The surface that this minibinder covered on its target, a DUF7355 domain-containing protein, was formed by two helical stretches and the loops beside them. It combined aromatic and aliphatic side chains with a few charged ones.

Target sequence: MFPTYSEIVKVVFSQIVSDYLYESVDVSTELKVHGRLSAILEIMFPDAVDAITVQLTPGAAFAIVPFKIDNRILAISCKMDFQKQTVVVEAI

Starting binder, 87 residues: DEAAERDERLYRYLAGAYLVVFLFGLDFEEYVREARREFLRNGGSEAAFEEFLRAVRRAHRRRDEGLEAVLAVLREFRRRARRRVQQ

Predicted structure:
């Protein structure tokens, strides 16, 4: 059974952000997260992902991953709460 | 070269599919069977698929080293395929 876009983004986002849990919340770290997420998703979904957004705050990491599917955009919203270490994804 | 461009395009999609197999612990031999079917259906040769299969088996053998090791193997193979397109 093949996982959904949401399930895939959840796993990839979780793994990447977990590498930076102990890093400073700053622009440099935010760019590293953005770069890694973008690079992995480009390999997994060639030519199917629009510009990704990533934002780090002291309490959480956020991302929006817009997929181009059948002339539509399916955007996956991601949040990882650093204290709870939980990840929530939602298609929007 | 149209054949090299087709192969490079297919390699990109099949490598991406392997990353899902890796991340979710899906059946590798089932992936190989389906990847071969799709590659041949789209006009690829057995020889070109076997080149890809050697690379993805190498990535799979290194899976316990983590995502970055798998990515490194796949990126190197894709780089070689892209060079053939540019000849």
């Amino acid at each position: 059974m093949f996982p959904t876009y949401s399930e895939i983004v959840k796993v990839v986002f979780s793994q990447i952000v977990s590498d930076y849990l102990y890093e400073s919340v700053d622009v440099s770290t935010e760019l590293k997260v953005h770069g890694r997420l973008s690079a992995i998703l480009e390999i997994m979904f060639p030519d199917a992902v629009d510009a990704i957004t990533v934002q780090l705050t002291p309490g959480a990491a956020f991302a929006i991953v817009p997929f181009k599917i059948d002339n539509r955009i399916l955007a996956i919203s991601c949040k990882m709460d650093f204290q709870k270490q939980t990840v929530v994804v939602e298609a929007i | 070269d149209e054949a090299a461009e087709r192969d490079e395009r297919l390699y990109r999609y099949l490598a991406g599919a392997y990353l899902v197999v890796f991340l979710f612990g899906l059946d590798f031999e089932e992936y190989v069977r389906e990847a071969r079917r799709e590659f041949l259906r789209n006009g690829g040769s057995e020889a070109a698929f076997e080149e890809f299969l050697r690379a993805v088996r190498r990535a799979h053998r290194r899976r316990d080293e983590g995502l970055e090791a798998v990515l490194a193997v796949l990126r190197e193979f894709r780089r070689r395929a892209r060079r053939r397109v540019q000849q």

All structures and outcomes here were computed, and no affinity was measured. Each candidate was made from the best design so far, and its replacements were carried forward only if it ranked higher.

The first candidate combined R12K, L19Y and L23K in binder helix 1 with L26A in the following loop. The starting design had no reliable placement on the target, so the original contacts were unknown. With these replacements in place, predicted binding was weaker than for the start. The candidate could not be placed reliably either, leaving no structural explanation.

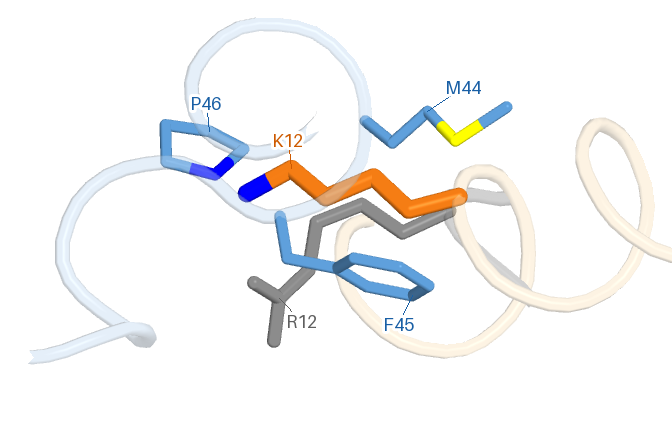
R12K near target Met44, Phe45 and Pro46, with the old binder laid onto the new pose, the old side chain gray, the new one orange and target residues blue. Throughout, dashed lines are the polar contacts of just the one model drawn; only those that persist from model to model count as bonds in the text.

V20W enlarged a side chain in helix 1, while R78I removed a charge from helix 4, again at positions without known partners. This binder was a weaker predicted hit than the start. Its position remained uncertain, and neither replacement could be singled out.

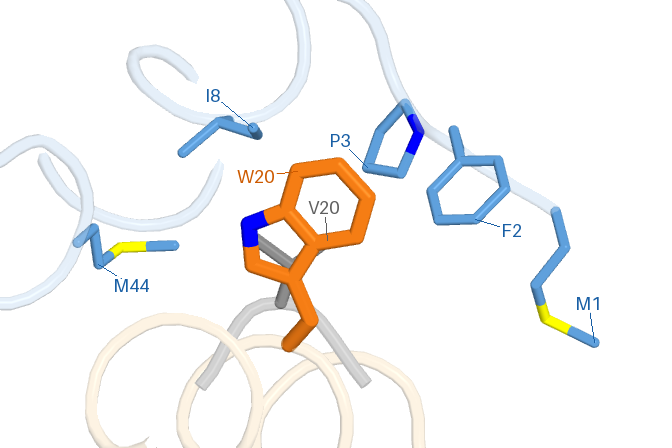
V20W beside target Phe2, Pro3, Ile8 and Met44.

E68D and L71A shortened two helix 4 side chains whose contacts were likewise unknown. The pair was likely a large improvement, and it was carried forward. The binder now took a defined position, with its Asp68 forming a salt bridge to target Arg36 and its Ala71 grazing target Ile40 and Ile43. The smaller alanine may have let the helix approach, or the shorter acid may have met the arginine more comfortably.

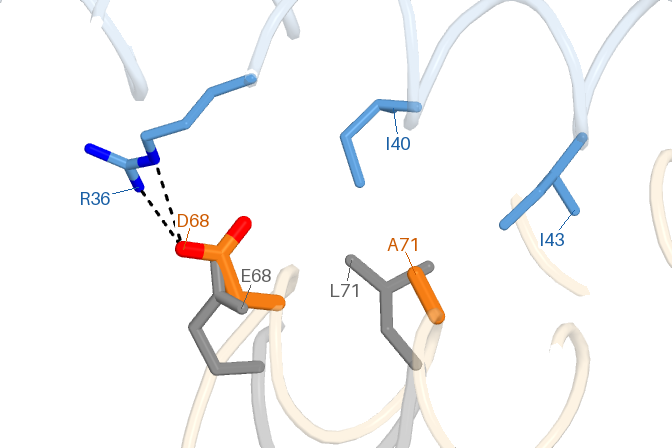
E68D and L71A with target Arg36, Ile40 and Ile43.

G16F and V20L added bulk to helix 1, where Gly16 lightly touched target Ile43 and Met44, and Val20 rested against target Phe2, Pro3, Ile8 and Met44. Under these replacements, the modelled interface became far weaker. No dependable arrangement remained, suggesting that one or both larger side chains did not fit between the proteins.

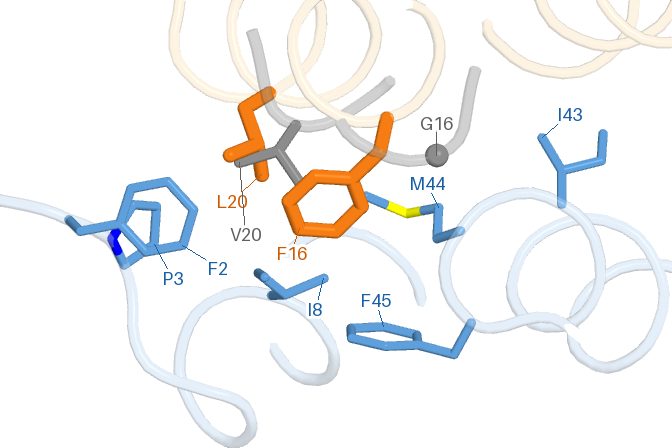
V20L and G16F among target Phe2, Pro3, Ile8, Ile43 and Met44.

G16P altered the same glycine, and L23Q replaced a leucine that lay against target Val11 and Met44. Predicted affinity went down sharply, and the binder lost its defined position. Proline could have distorted helix 1, while glutamine would have brought a polar amide onto a nonpolar patch.

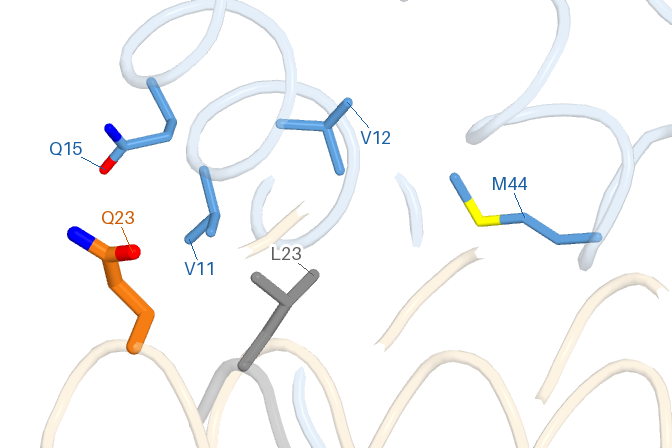
L23Q near target Val11, Val12, Gln15 and Met44.

In the next candidate, F24L trimmed a side chain that covered target Pro3, Glu7, Ile8 and Val11, and R78F replaced an arginine paired with target Glu42. With both in place, predicted binding was stronger, and this became the best design so far. Binder Leu24 touched only target Val11, and binder Phe78 settled against target Ile43.

The binder also shifted. Its Arg12 gave up a salt bridge with target Asp47, formed hydrogen bonds to the backbone of target Glu42 and Ile43, and lay along target Met44. Its Leu19 lost close contact with target Ile43 and Met44. The gain may have come from this new seating as much as from either side chain.

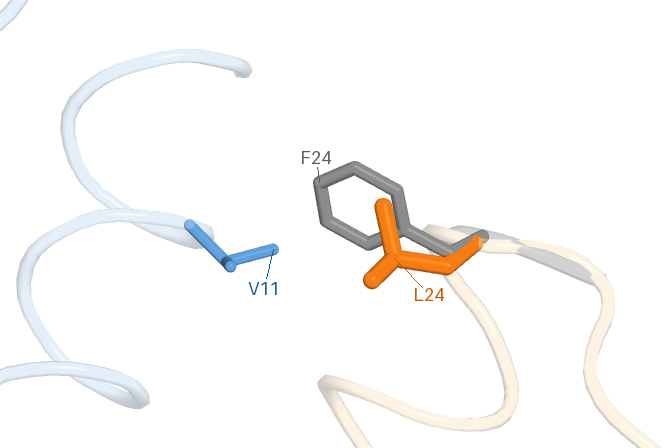
F24L beside target Val11, with the old binder laid onto the new pose.

Y13F and L19P both fell in helix 1. Binder Tyr13 nestled among target Phe2, Tyr5 and Ile8 and hydrogen-bonded to the backbone of target Pro3, whereas binder Leu19 only brushed target Val12, Ile40 and Ile43. The resulting binder was a far weaker predicted hit. Its Phe13 kept the ring contacts without the hydrogen bond, and its Pro19 just reached target Val12. Binder Leu23 and Phe78 also lost packing against target Val12 and Ile43, respectively. Both the missing hydroxyl and a helix disturbed by proline were plausible causes.

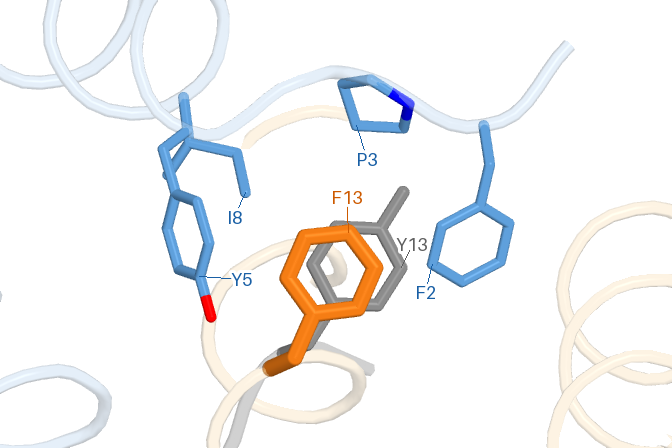
Y13F with target Phe2, Pro3, Tyr5 and Ile8.

D1S, A17V, F78M and A81M came together. Binder Ala17 touched target Pro3 and binder Phe78 touched target Ile43, while the other two positions had no lasting partners. The set was likely an improvement, and all four replacements were kept. Binder Val17 reached target Phe2 as well as Pro3, binder Met78 stayed on target Ile43, and the binder's Ser1 and Met81 made no steady contact. The added packing may have helped, but its contribution was not isolated.

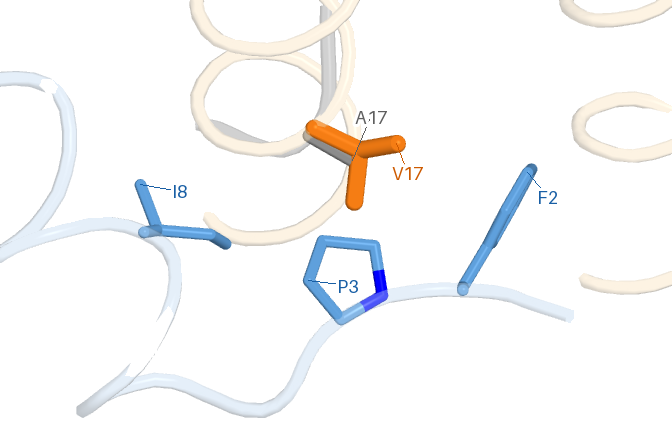
A17V near target Phe2, Pro3 and Ile8.

L19F enlarged a leucine that now rested on target Val12. It came with R75K, at an arginine that lay across target Ala39 and Glu42 and hydrogen-bonded to the backbone of the former. Under this pair, the computed interface became weaker. Binder Phe19 met target Ile40 and Ile43 instead, and binder Lys75 formed a salt bridge with target Glu42 but left Ala39. Among other rearrangements, binder Arg12 lost its bond to the target Glu42 backbone. The new contacts apparently did not repay the lost ones.

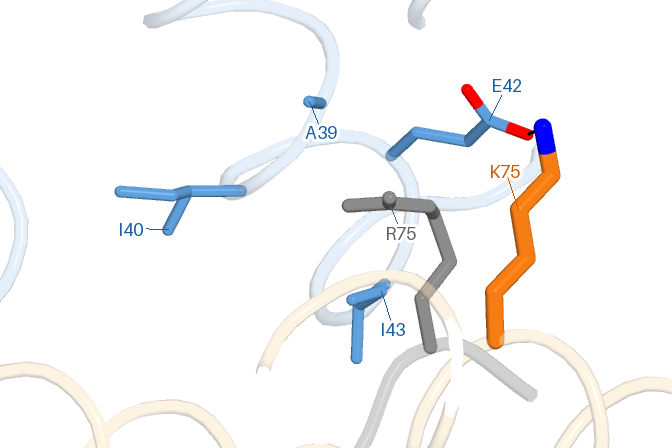
R75K with target Ala39, Ile40, Glu42 and Ile43.

Y31F removed the hydroxyl from a helix 2 tyrosine touching target Phe2, and D64G removed a helix 3 side chain with no regular target partner. Predicted affinity held about steady, and the pair was not kept. Neither new residue engaged the target, and target Phe2 lost binder Leu14 and Ala35 while gaining binder Glu38. The packing around this target ring seemed adaptable.

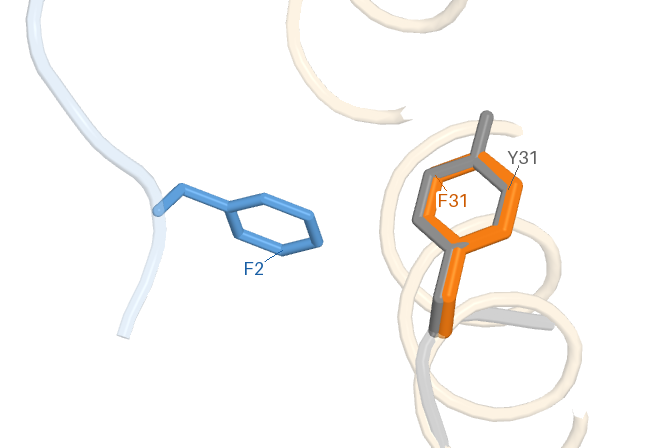
Y31F beside target Phe2.

Y13M, V17M and A35L changed three binder neighbors of target Phe2, including the tyrosine bonded to target Pro3, while A71W replaced an alanine lying on target Ile40. With all four in place, modelled binding was far weaker. Binder Met13 lacked the hydrogen bond and the contact with target Ile8. The binder's Met17 kept the valine's partners, its Leu35 disengaged, and its Trp71 covered target Ile40 and Ile43. Binder Arg12 lost both backbone bonds, so the added bulk may have displaced the helices just as the tyrosine's support was removed.

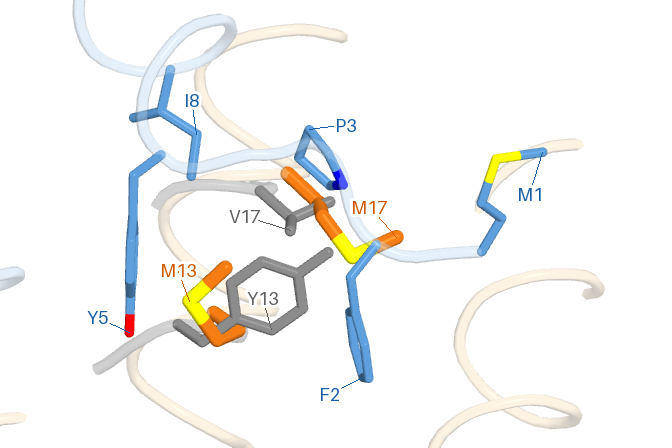
Y13M and V17M among target Phe2, Pro3, Tyr5 and Ile8.

Another candidate carried R12K, Y31G, R75F and R82M. Binder Arg12 and Arg75 supplied hydrogen bonds to the target backbone, binder Tyr31 touched target Phe2, and binder Arg82 lay on target Pro46 and paired with target Asp47. This binder was a much weaker predicted hit and could not be positioned with confidence. Removing three arginines probably dismantled much of the polar network, although glycine could also have loosened helix 2.

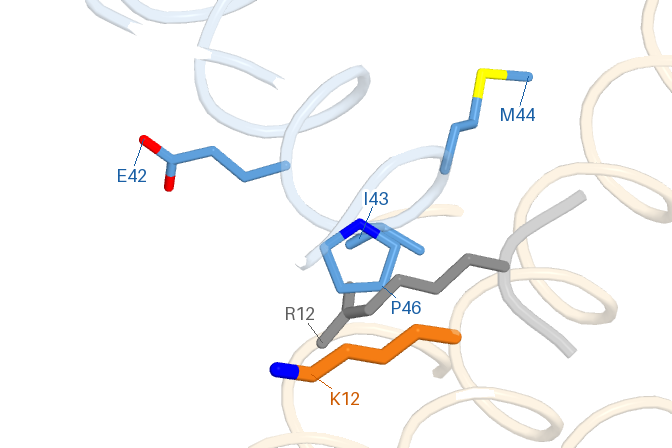
R12K with target Glu42, Ile43, Met44 and Pro46.

R12Q and V17E replaced the arginine bonded to target Glu42 and Ile43 and the valine against target Phe2 and Pro3. The combination was likely a large setback. No trustworthy placement emerged. Glutamine may have been too short to reproduce the arginine's bonds, and glutamate would have set a charge against nonpolar rings.

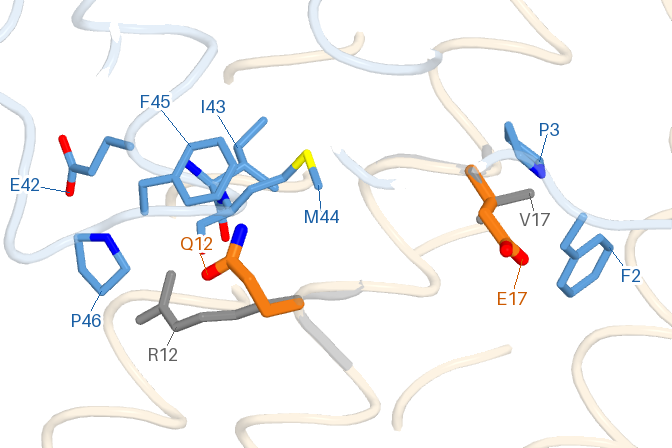
R12Q and V17E laid onto the earlier design's pose, near target Phe2, Pro3, Glu42, Ile43 and Met44.

V17A returned that valine to alanine, and R37E reversed a helix 2 charge that had no steady target contact. The predicted interface became neither clearly stronger nor weaker, so the best design so far retained Val17. Binder Ala17 kept target Pro3 but lost Phe2, which suggested that the valine's extra reach mattered little.

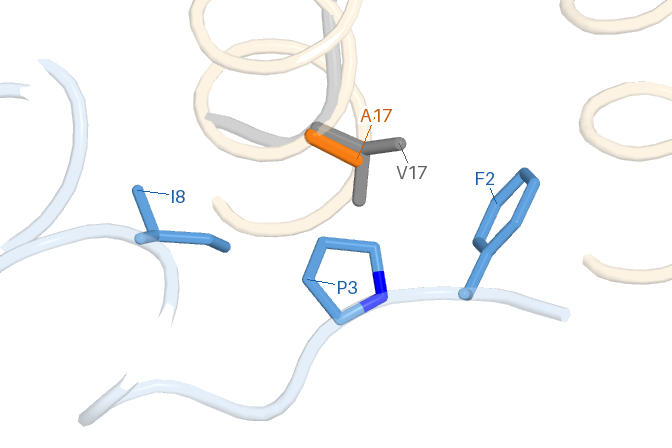
V17A near target Phe2, Pro3 and Ile8.

R12F exchanged the backbone-binding arginine for an aromatic ring, and L67M replaced a leucine on target Ile40. Under these replacements, computed affinity went down. Binder Phe12 lay against target Met44 and Pro46, as arginine had, but its side chain could donate no hydrogen bonds. Binder Met67 extended to target Gln15 and Ile16, while packing around target Phe2 rearranged. Nonpolar contact seemed an incomplete substitute for the arginine's bonds.

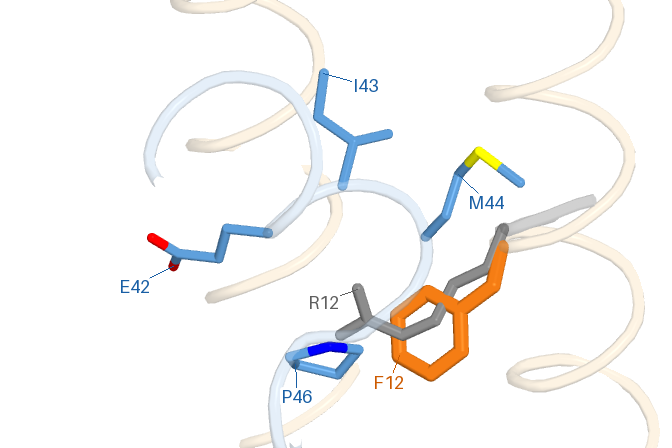
R12F with target Glu42, Ile43, Met44 and Pro46.

R12L, G16F, V17W and V20M remodelled the face of helix 1. Besides the same arginine, they replaced the glycine skimming target Ile8 and Met44, the valine on target Phe2 and Pro3, and the valine on target Ile8 and Val11. With these in place, predicted binding was far weaker. The complex had no dependable geometry, perhaps because crowding compounded the loss of hydrogen bonds.

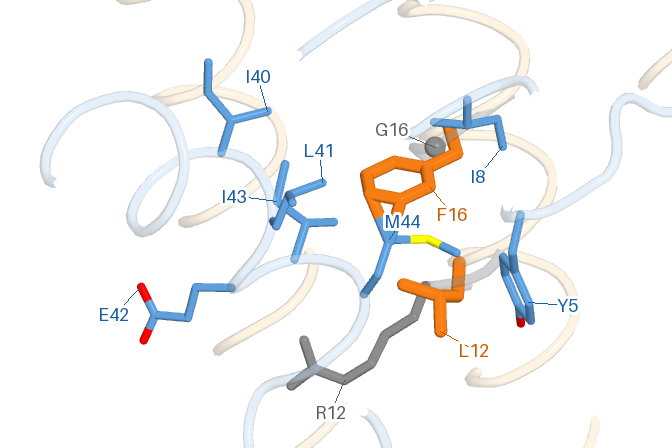
R12L and G16F near target Tyr5, Ile8, Glu42, Ile43 and Met44.

L19P and L67M replaced the leucines resting on target Val12 and Ile40, respectively. This binder was a weaker predicted hit. Its Met67 maintained the contact with target Ile40, but its Pro19 made only glancing contacts and its Arg12 lost both backbone bonds. Proline, which lacks the amide hydrogen a helix uses, probably disturbed helix 1.

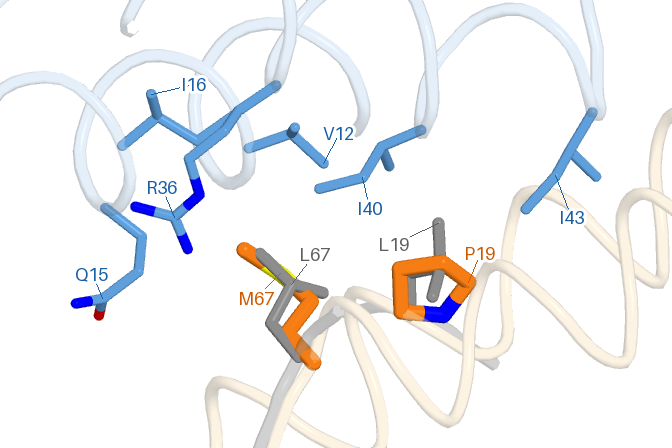
L67M and L19P among target Val12, Gln15, Ile16, Ile40 and Ile43.

G16W replaced the glycine near target Ile8 and Met44, L74H and M78V changed two residues on target Ile43, and R75K replaced the arginine bonded to target Ala39. Together they were likely a large setback. Binder Trp16 contacted target Ile8, Val9, Leu41, Ile43, Met44 and Phe45, but binder Arg12 traded its usual backbone bonds for one to target Met44. The binder's His74 stayed on target Ile43, its Val78 scarcely reached that residue, and its Lys75 paired with target Glu42. The tryptophan's broad contact may have come at the expense of the surrounding fit, though the helix 4 replacements could share the blame.

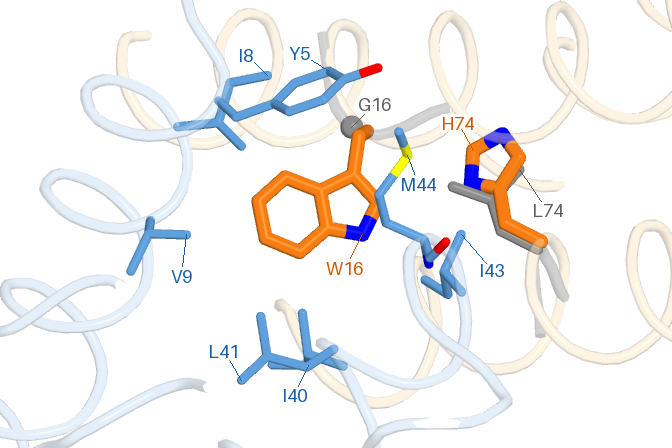
G16W and L74H with target Ile8, Val9, Leu41, Ile43 and Met44.

The best design overall was the eighth candidate, which ranked far above the start and had a confidently predicted interface. It differed from the start by D1S, A17V, F24L, E68D, L71A, R78M and A81M.

Final sequence: SEAAERDERLYRYLAGVYLVVFLLGLDFEEYVREARREFLRNGGSEAAFEEFLRAVRRAHRRRDEGLDAVAAVLREFMRRMRRRVQQ

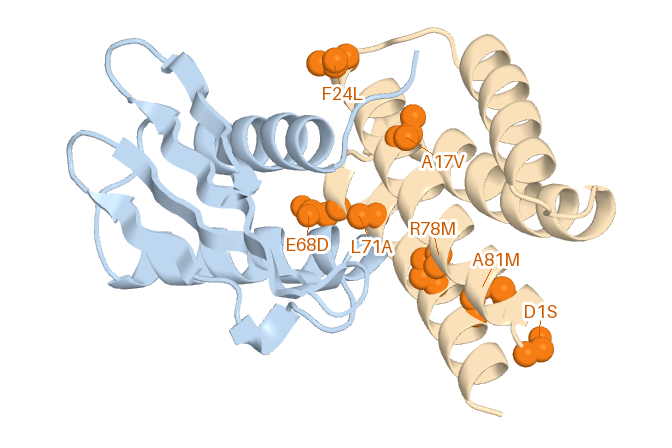
The whole final complex, with the target pale blue, the binder pale orange and side chains that differ from the start as orange spheres.

The predictions favored a binder that covered this target's nonpolar surface with helices 1 and 4. On helix 1, that meant Tyr13, with its ring against target Phe2, Tyr5 and Ile8 and a hydrogen bond to the target Pro3 backbone. It also meant glycine at binder position 16 and modest aliphatic side chains at 17, 19, 20, 23 and 24. On helix 4, the favored arrangement put Leu67 and a small Ala71 over target Ile40, with Leu74 and a sizable nonpolar residue at 78 over target Ile43.

Around that core, the models favored arginines at binder positions 12 and 75 for bonding to the target backbone. Binder Asp68, Arg79 and Arg82 complemented target Arg36, Glu42 and Asp47, respectively. Because replacements always came in groups, these individual preferences remained inferences. The predictions disfavored candidates that put proline in helix 1, bulk at binder positions 16, 20 or 71, or polar groups at 17 or 23, as well as those that gave up the hydrogen bonds to the target backbone, even when they gained packing elsewhere.